The starting design is an antibody Fv set against a plastocyanin-like domain-containing protein from Rhodococcus.

Target sequence: MTNTEPWAVSIDGGKFRFTNATDERAVMVTLQGVGSDYQDAVPAPVNPGESFAVKITGGAGVRINWTTLPTRHHTWVYTR

Starting design: VH: QVQLQESGAEVMKPGASVKISCKATGYVSPNAVMEWVKQRPGHGLEWIGEIDLEDLSTYYNEKFKGKATFTADTSSNTAYMQLSSLTSEDSAVYYCARVDEDGVYWGQGTTLTVSS VL: DIELTQSPATLSVTPGDSVSLSCRASQSVDEYLHWYQQKSHESPRLLIKYATQLESGIPSRFSGSGSGTDFTLSINSVETEDFGMYFCQQFLQPPATFGGGTKLEIK

Structure prediction before any mutation:
Amino acid sequence: MTNTEPWAVSIDGGKFRFTNATDERAVMVTLQGVGSDYQDAVPAPVNPGESFAVKITGGAGVRINWTTLPTRHHTWVYTR
Amino acid sequence: QVQLQESGAEVMKPGASVKISCKATGYVSPNAVMEWVKQRPGHGLEWIGEIDLEDLSTYYNEKFKGKATFTADTSSNTAYMQLSSLTSEDSAVYYCARVDEDGVYWGQGTTLTVSS
Amino acid sequence: DIELTQSPATLSVTPGDSVSLSCRASQSVDEYLHWYQQKSHESPRLLIKYATQLESGIPSRFSGSGSGTDFTLSINSVETEDFGMYFCQQFLQPPATFGGGTKLEIK
């Protein structure tokens, strides 16, 4: 049985690290602050088990949006 | 099959704001994103950004942050783009494009003319 | 931003000719590239998805090839309804970007 959360979160220095905990490659990965103007994007696909790190500025967390094949859209909210 | 109908052409003065609508009809998949695209003669196609139609989260191309604002009304299957502080550089055709697992579907385009 | 460079800017041909249109990315976009056709005063129309997959309802004279940074749209035996603009688009990472287009026109 796989992990029900799509992203695993850890601290990487002054950044938050998100690891793809799904079995699908994520593309068009964007981040939007919850309660802030923060916006960011991952400049590469994130394969299963791969990660990215971002410096979240402000707000109560971040919403991560991404696409998997064929063209399914996904949203997940991290609350800090 | 999904069809997208955009609002009609607009003629606006500099400094004004305009709100372009994009209504989806036919079968509408809940898992979709609405993208907005600008086209000017000689400048090709520019991606403005997107709004997730399920949770209404937005992402803007940095070039258009502060210029464009996306909203949507899920009860009417209508997405909106507001353009603020209009200048002549905003004169263009604006497309909505709906992306779901079946394909990419485009509106007919909305021509915006900004002149004094 | 990933830049997509299309060449040639204009391609003048006679119906029946076979042509190839180029799209080059400034960095790899793997297979996350679409091809669109746009006729005068019309919205874009999806032709090829994921670099190589022909969209349903598109004539088989259209084909796409390539991956990574170099992509080609081929039209085998151009027909009169094929004249217009052709754009590539990457959607590996935001902002999604389009090539400048290739105009296919009658000679």

Numbering runs sequentially along each chain. The heavy chain lies mostly on the target's strands, including Q32, N65 and H73, while the light chain covers target loops around M28, P43 and P70. All structures and binding effects here are computed predictions, not experimental findings.

The first trial combines heavy-chain V33S and T58L with light-chain P94L, and may leave the binder far less potent than the starting baseline. Originally, V33 rests on target H73, the T58 backbone hydrogen-bonds to target Q32, and P94 nestles against target M28, T30 and A41. The variant has no reliable pose, and no single swap can be blamed.

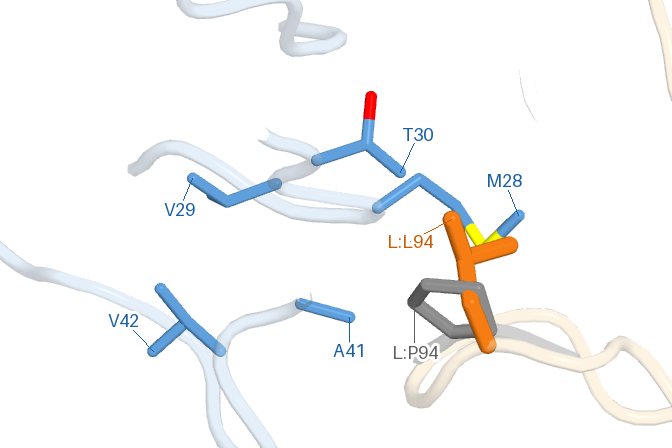
Light-chain P94L near target M28, T30 and A41, overlaid on the earlier pose, with the old side chain gray, the new one orange and target residues blue. In every panel, a dashed line is a polar contact in that particular model; the text follows the consensus of the predictions, so the two can differ.

Heavy-chain V33Q, D100Q and E101F together yield a looser predicted binder. In the baseline, V33 contacts target H73, D100 only grazes target T71 and H73, and E101 pairs backbone to backbone with T71. Removing two acidic side chains and enlarging V33 could each matter, but the new pose is too uncertain to tell.

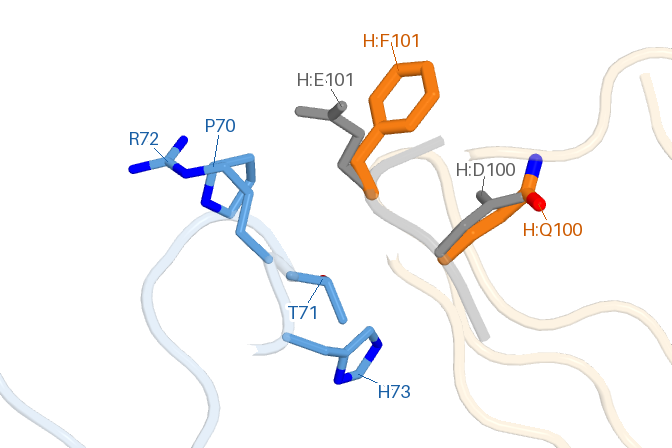
Heavy-chain E101F and D100Q by target P70 through H73, overlaid on the earlier pose.

Heavy-chain D55L with light-chain P94M appears strongly detrimental to predicted binding. Leucine cannot reproduce D55's salt bridge to target R63 or its hydrogen bond to target T75, and methionine replaces a compact, rigid proline with a long, flexible side chain. Again the binder cannot be placed with confidence. Both trials that replace P94 fare badly, though neither isolates it.

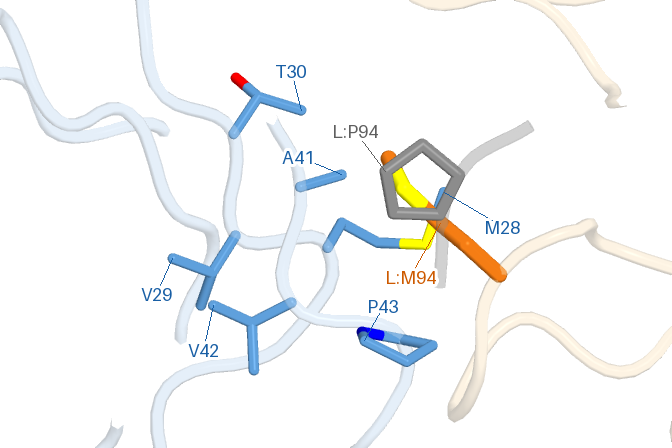
Light-chain P94M beside target M28, T30 and A41.

As for light-chain F91N, the binder ends up binding better in the prediction, and this becomes the baseline. Both side chains touch target M28. The new contacts are on the heavy chain, where D52 hydrogen-bonds to target N65 and T58 adds a hydrogen bond to target Q32. Perhaps the smaller residue lets the whole Fv settle more closely.

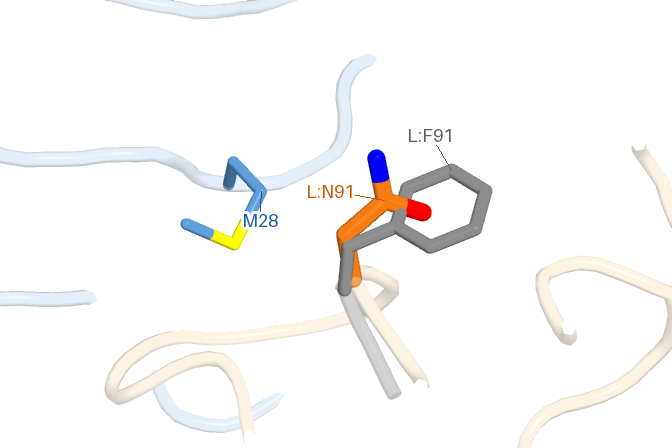
Light-chain F91N next to target M28.

With light-chain Q93Y in place, the modelled binder plausibly binds about the same, so the baseline stays. The ring extends the contact from target P43 to A44, and heavy-chain Y59 and D100 pick up contacts. However, heavy-chain V99 stops packing against target H73 and light-chain Y50 loses its hydrogen bond to target T71, so gains and losses may cancel.

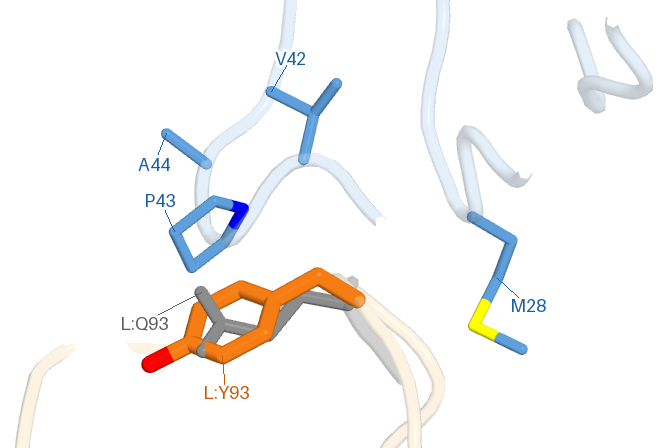
Light-chain Q93Y alongside target P43 and A44.

Light-chain Y32E may render the binder far less potent than the baseline. Tyrosine covers target V27 and L69, whereas glutamate keeps V27, gives up L69 and forms a salt bridge with target R25. Light-chain D30 already pairs with that arginine in the starting design, and a second acid is probably a poor trade for a ring over a hydrophobic patch.

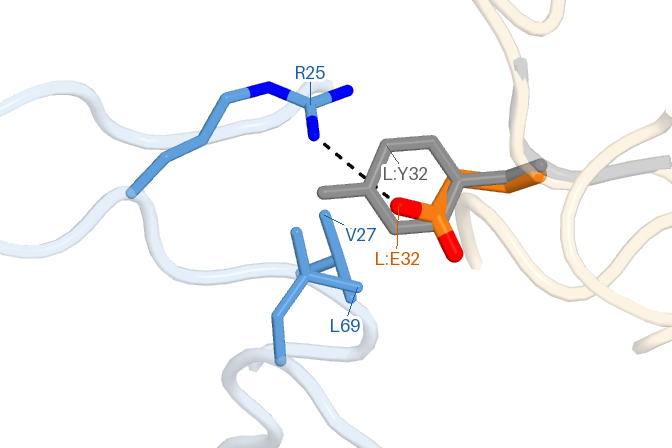
Light-chain Y32E among target R25, V27 and L69.

Light-chain Y50F, applied to this baseline, yields a much looser predicted binder. Y50 lies on target L69 and P70 and hydrogen-bonds to the P70 backbone and to T71. Phenylalanine lacks the hydroxyl, and no dependable pose emerges, suggesting that this particular baseline leans on those bonds.

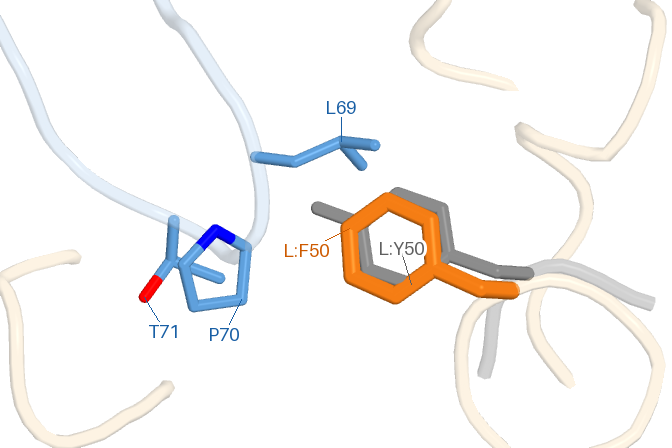
Light-chain Y50F by target L69, P70 and T71.

Heavy-chain D100R with light-chain N91F appears very harmful to predicted binding. One swap reverses a charge at the fringe of target T71 and H73, and the other undoes the earlier gain beside target M28. The pose becomes uncertain. Since the starting design holds a pose with F91, the arginine is suspect, but it is not tested alone.

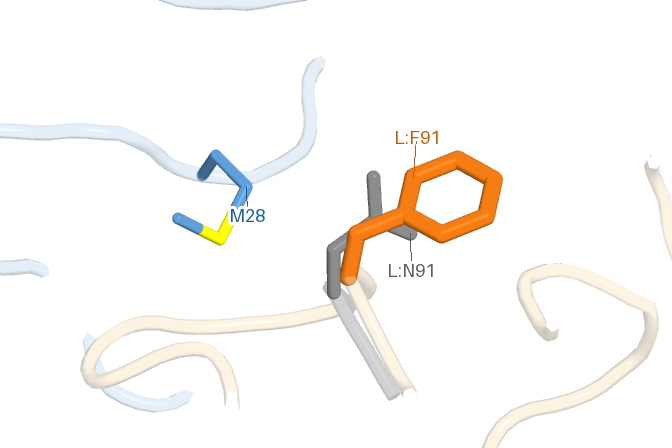
Light-chain N91F next to target M28.

As for light-chain Q93Y plus A96K, predicted binding improves, and both swaps join the baseline. Y93 again spans target P43 and A44. Where alanine hardly reaches target M28, lysine lies against it, presumably using its long aliphatic stem. Because Q93Y alone is neutral on the same baseline, the gain points to A96K, by itself or in cooperation with the tyrosine.

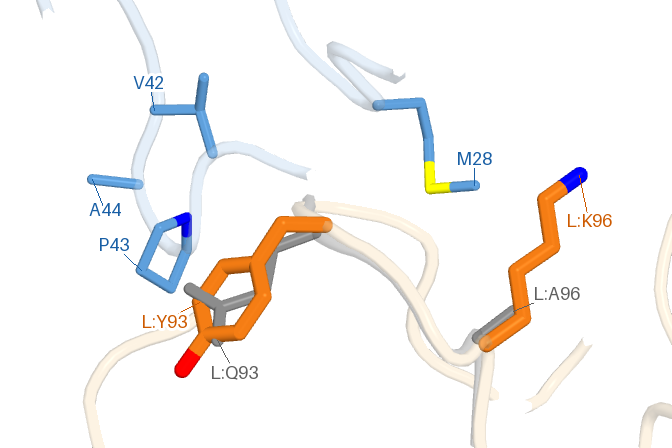
Light-chain Q93Y and A96K around target M28, P43 and A44.

With heavy-chain D52Y, D55T and V99Q, the model plausibly binds better, and all three carry forward. Y52 trades a hydrogen bond to target N65 for packing across N65 and H73. T55 drops a hydrogen bond to target T75 but sits against both R63 and T75. Q99 keeps the backbone bond to target H73 and adds contact with T71, while heavy-chain S57 gains a hydrogen bond to target Q32. Fuller coverage of the strands is a likely reason, though the credit cannot be divided.

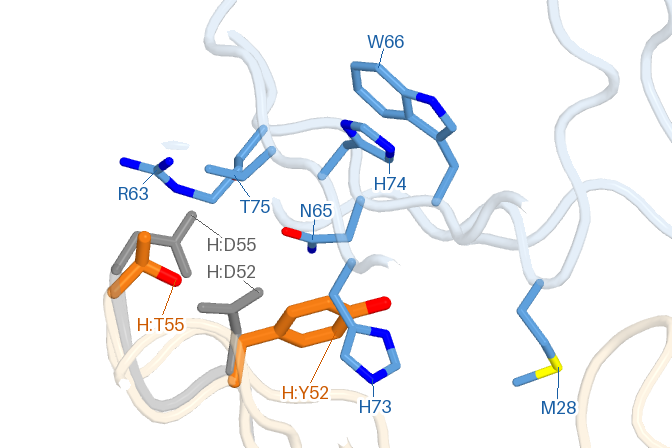
Heavy-chain D55T and D52Y facing target R63, N65, H73 and T75.

Light-chain Y32R with K96R may make the binder much less potent than the baseline. Y32 and K96 touch target V27 and M28 respectively, but neither arginine holds a steady contact. The pose shifts, and heavy-chain contacts with target R63, Q32 and H73 go too. Bulky, charged guanidinium groups may suit this hydrophobic stretch poorly, although either swap could be responsible.

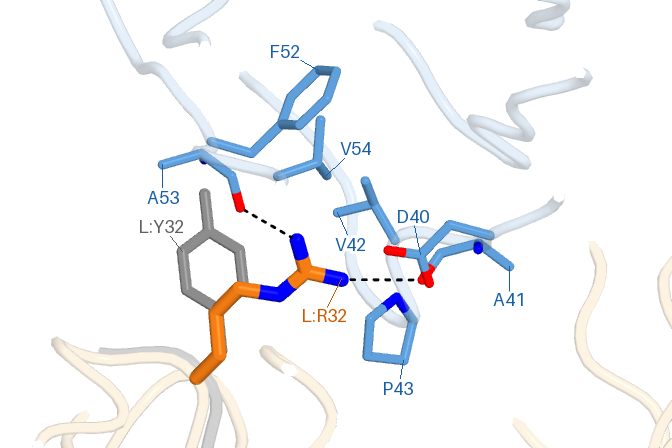
Light-chain Y32R with target D40 through P43 and F52 through V54, the old binder overlaid on the new pose.

Light-chain Y50F, applied to the current baseline, yields an equivalent predicted binder and is not kept. The ring stays on target L69 but loses P70 and both hydrogen bonds. Meanwhile, the heavy-chain D100 backbone bonds to target T71, and light-chain Y32 regains target L69. The same swap was very costly earlier, so the intervening changes seem to make the hydroxyl dispensable.

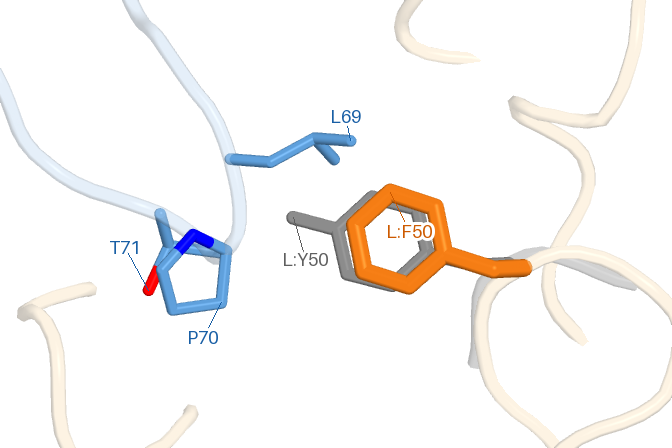
Light-chain Y50F near target L69, P70 and T71.

Heavy-chain G103D with light-chain Y50F appears inconsequential for predicted binding, leaving the baseline unchanged. Neither glycine nor aspartate has a lasting target contact. F50 rests on target L69 and P70 without the hydrogen bonds, and the heavy-chain E101 backbone picks up a bond to target T71, which may compensate.

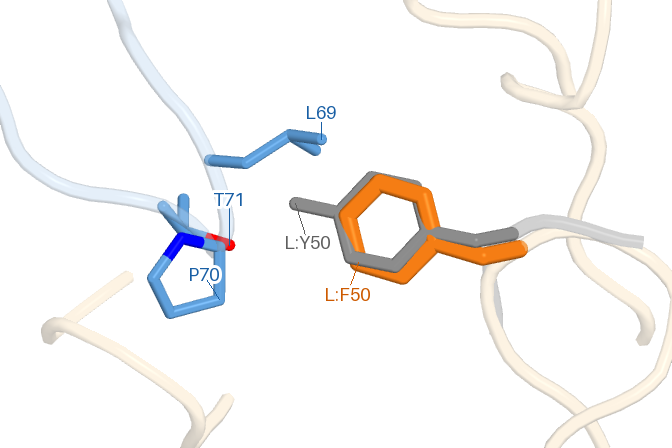
Light-chain Y50F with target L69, P70 and T71.

As for heavy-chain E101N with light-chain Y50G, the binder is predicted to bind far worse. N101 keeps a backbone bond to target T71 and still touches R72, but loses the salt bridge to that arginine. G50 only brushes target L69. Heavy-chain S57 and T58 also lose their hydrogen bonds to target Q32, and new bonds to target T30 and T71 evidently do not make up the difference. The missing ring, the missing charge or both could explain it.

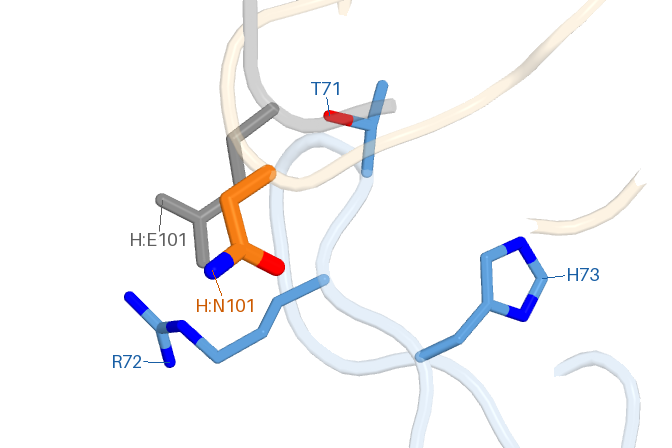
Heavy-chain E101N beside target T71, R72 and H73.

With heavy-chain D102L, the modelled binder plausibly binds as before, and the baseline stands. Neither side chain steadily touches the target, which fits the lack of effect.

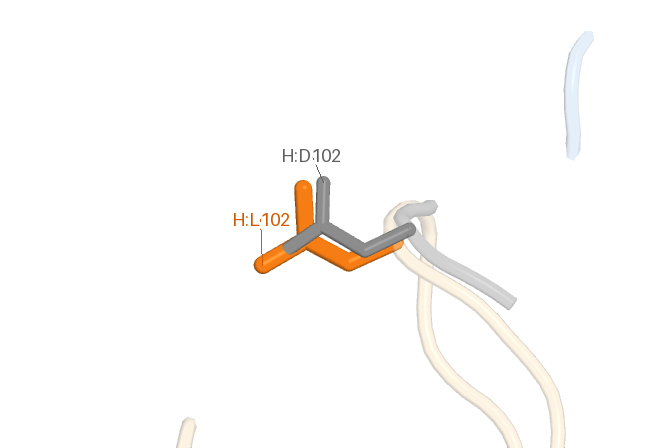
Heavy-chain D102L, with no target residue close enough to draw.

The best design carries heavy-chain D52Y, D55T and V99Q with light-chain F91N, Q93Y and A96K. It has a confidently modelled interface and is predicted to bind far better than the start.

Final design: VH: QVQLQESGAEVMKPGASVKISCKATGYVSPNAVMEWVKQRPGHGLEWIGEIYLETLSTYYNEKFKGKATFTADTSSNTAYMQLSSLTSEDSAVYYCARQDEDGVYWGQGTTLTVSS VL: DIELTQSPATLSVTPGDSVSLSCRASQSVDEYLHWYQQKSHESPRLLIKYATQLESGIPSRFSGSGSGTDFTLSINSVETEDFGMYFCQQNLYPPKTFGGGTKLEIK

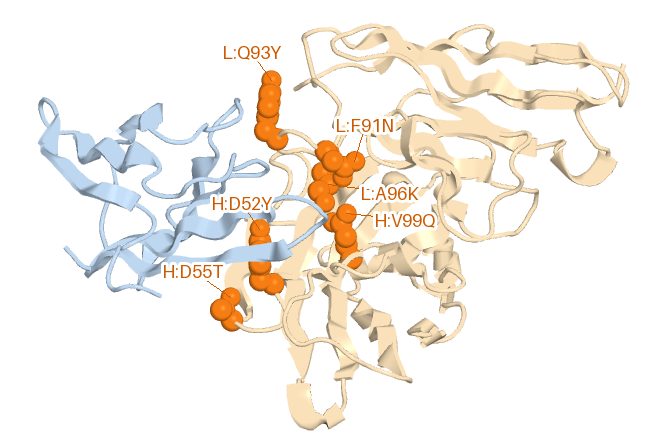
The final complex, with the target pale blue, the binder pale orange and side chains that differ from the start as orange spheres.

Against the target's loops, the predictions favor light-chain packing: Y32 on V27, L92 on V27 and P45, and P94 and K96 around M28. At light-chain 91, asparagine is preferred to phenylalanine, while 93 accepts glutamine or tyrosine. Light-chain 50 appears to want an aromatic ring on target L69, with tyrosine the safer choice across backgrounds.

On the strands, the predictions favor heavy-chain Y52, T55 and Q99 as a set, alongside N31 and V33 at target H73, S57 and T58 hydrogen-bonding to target Q32, and Y59 spanning target T30 to A41. Heavy-chain E101 and light-chain D30 supply acids for target R72 and R25, whereas heavy-chain 102 and 103 tolerate the swaps tried. Avoid a charge at light-chain 32, and be wary of replacing light-chain P94 or heavy-chain V33, D100 or E101, though those warnings come only from combined swaps.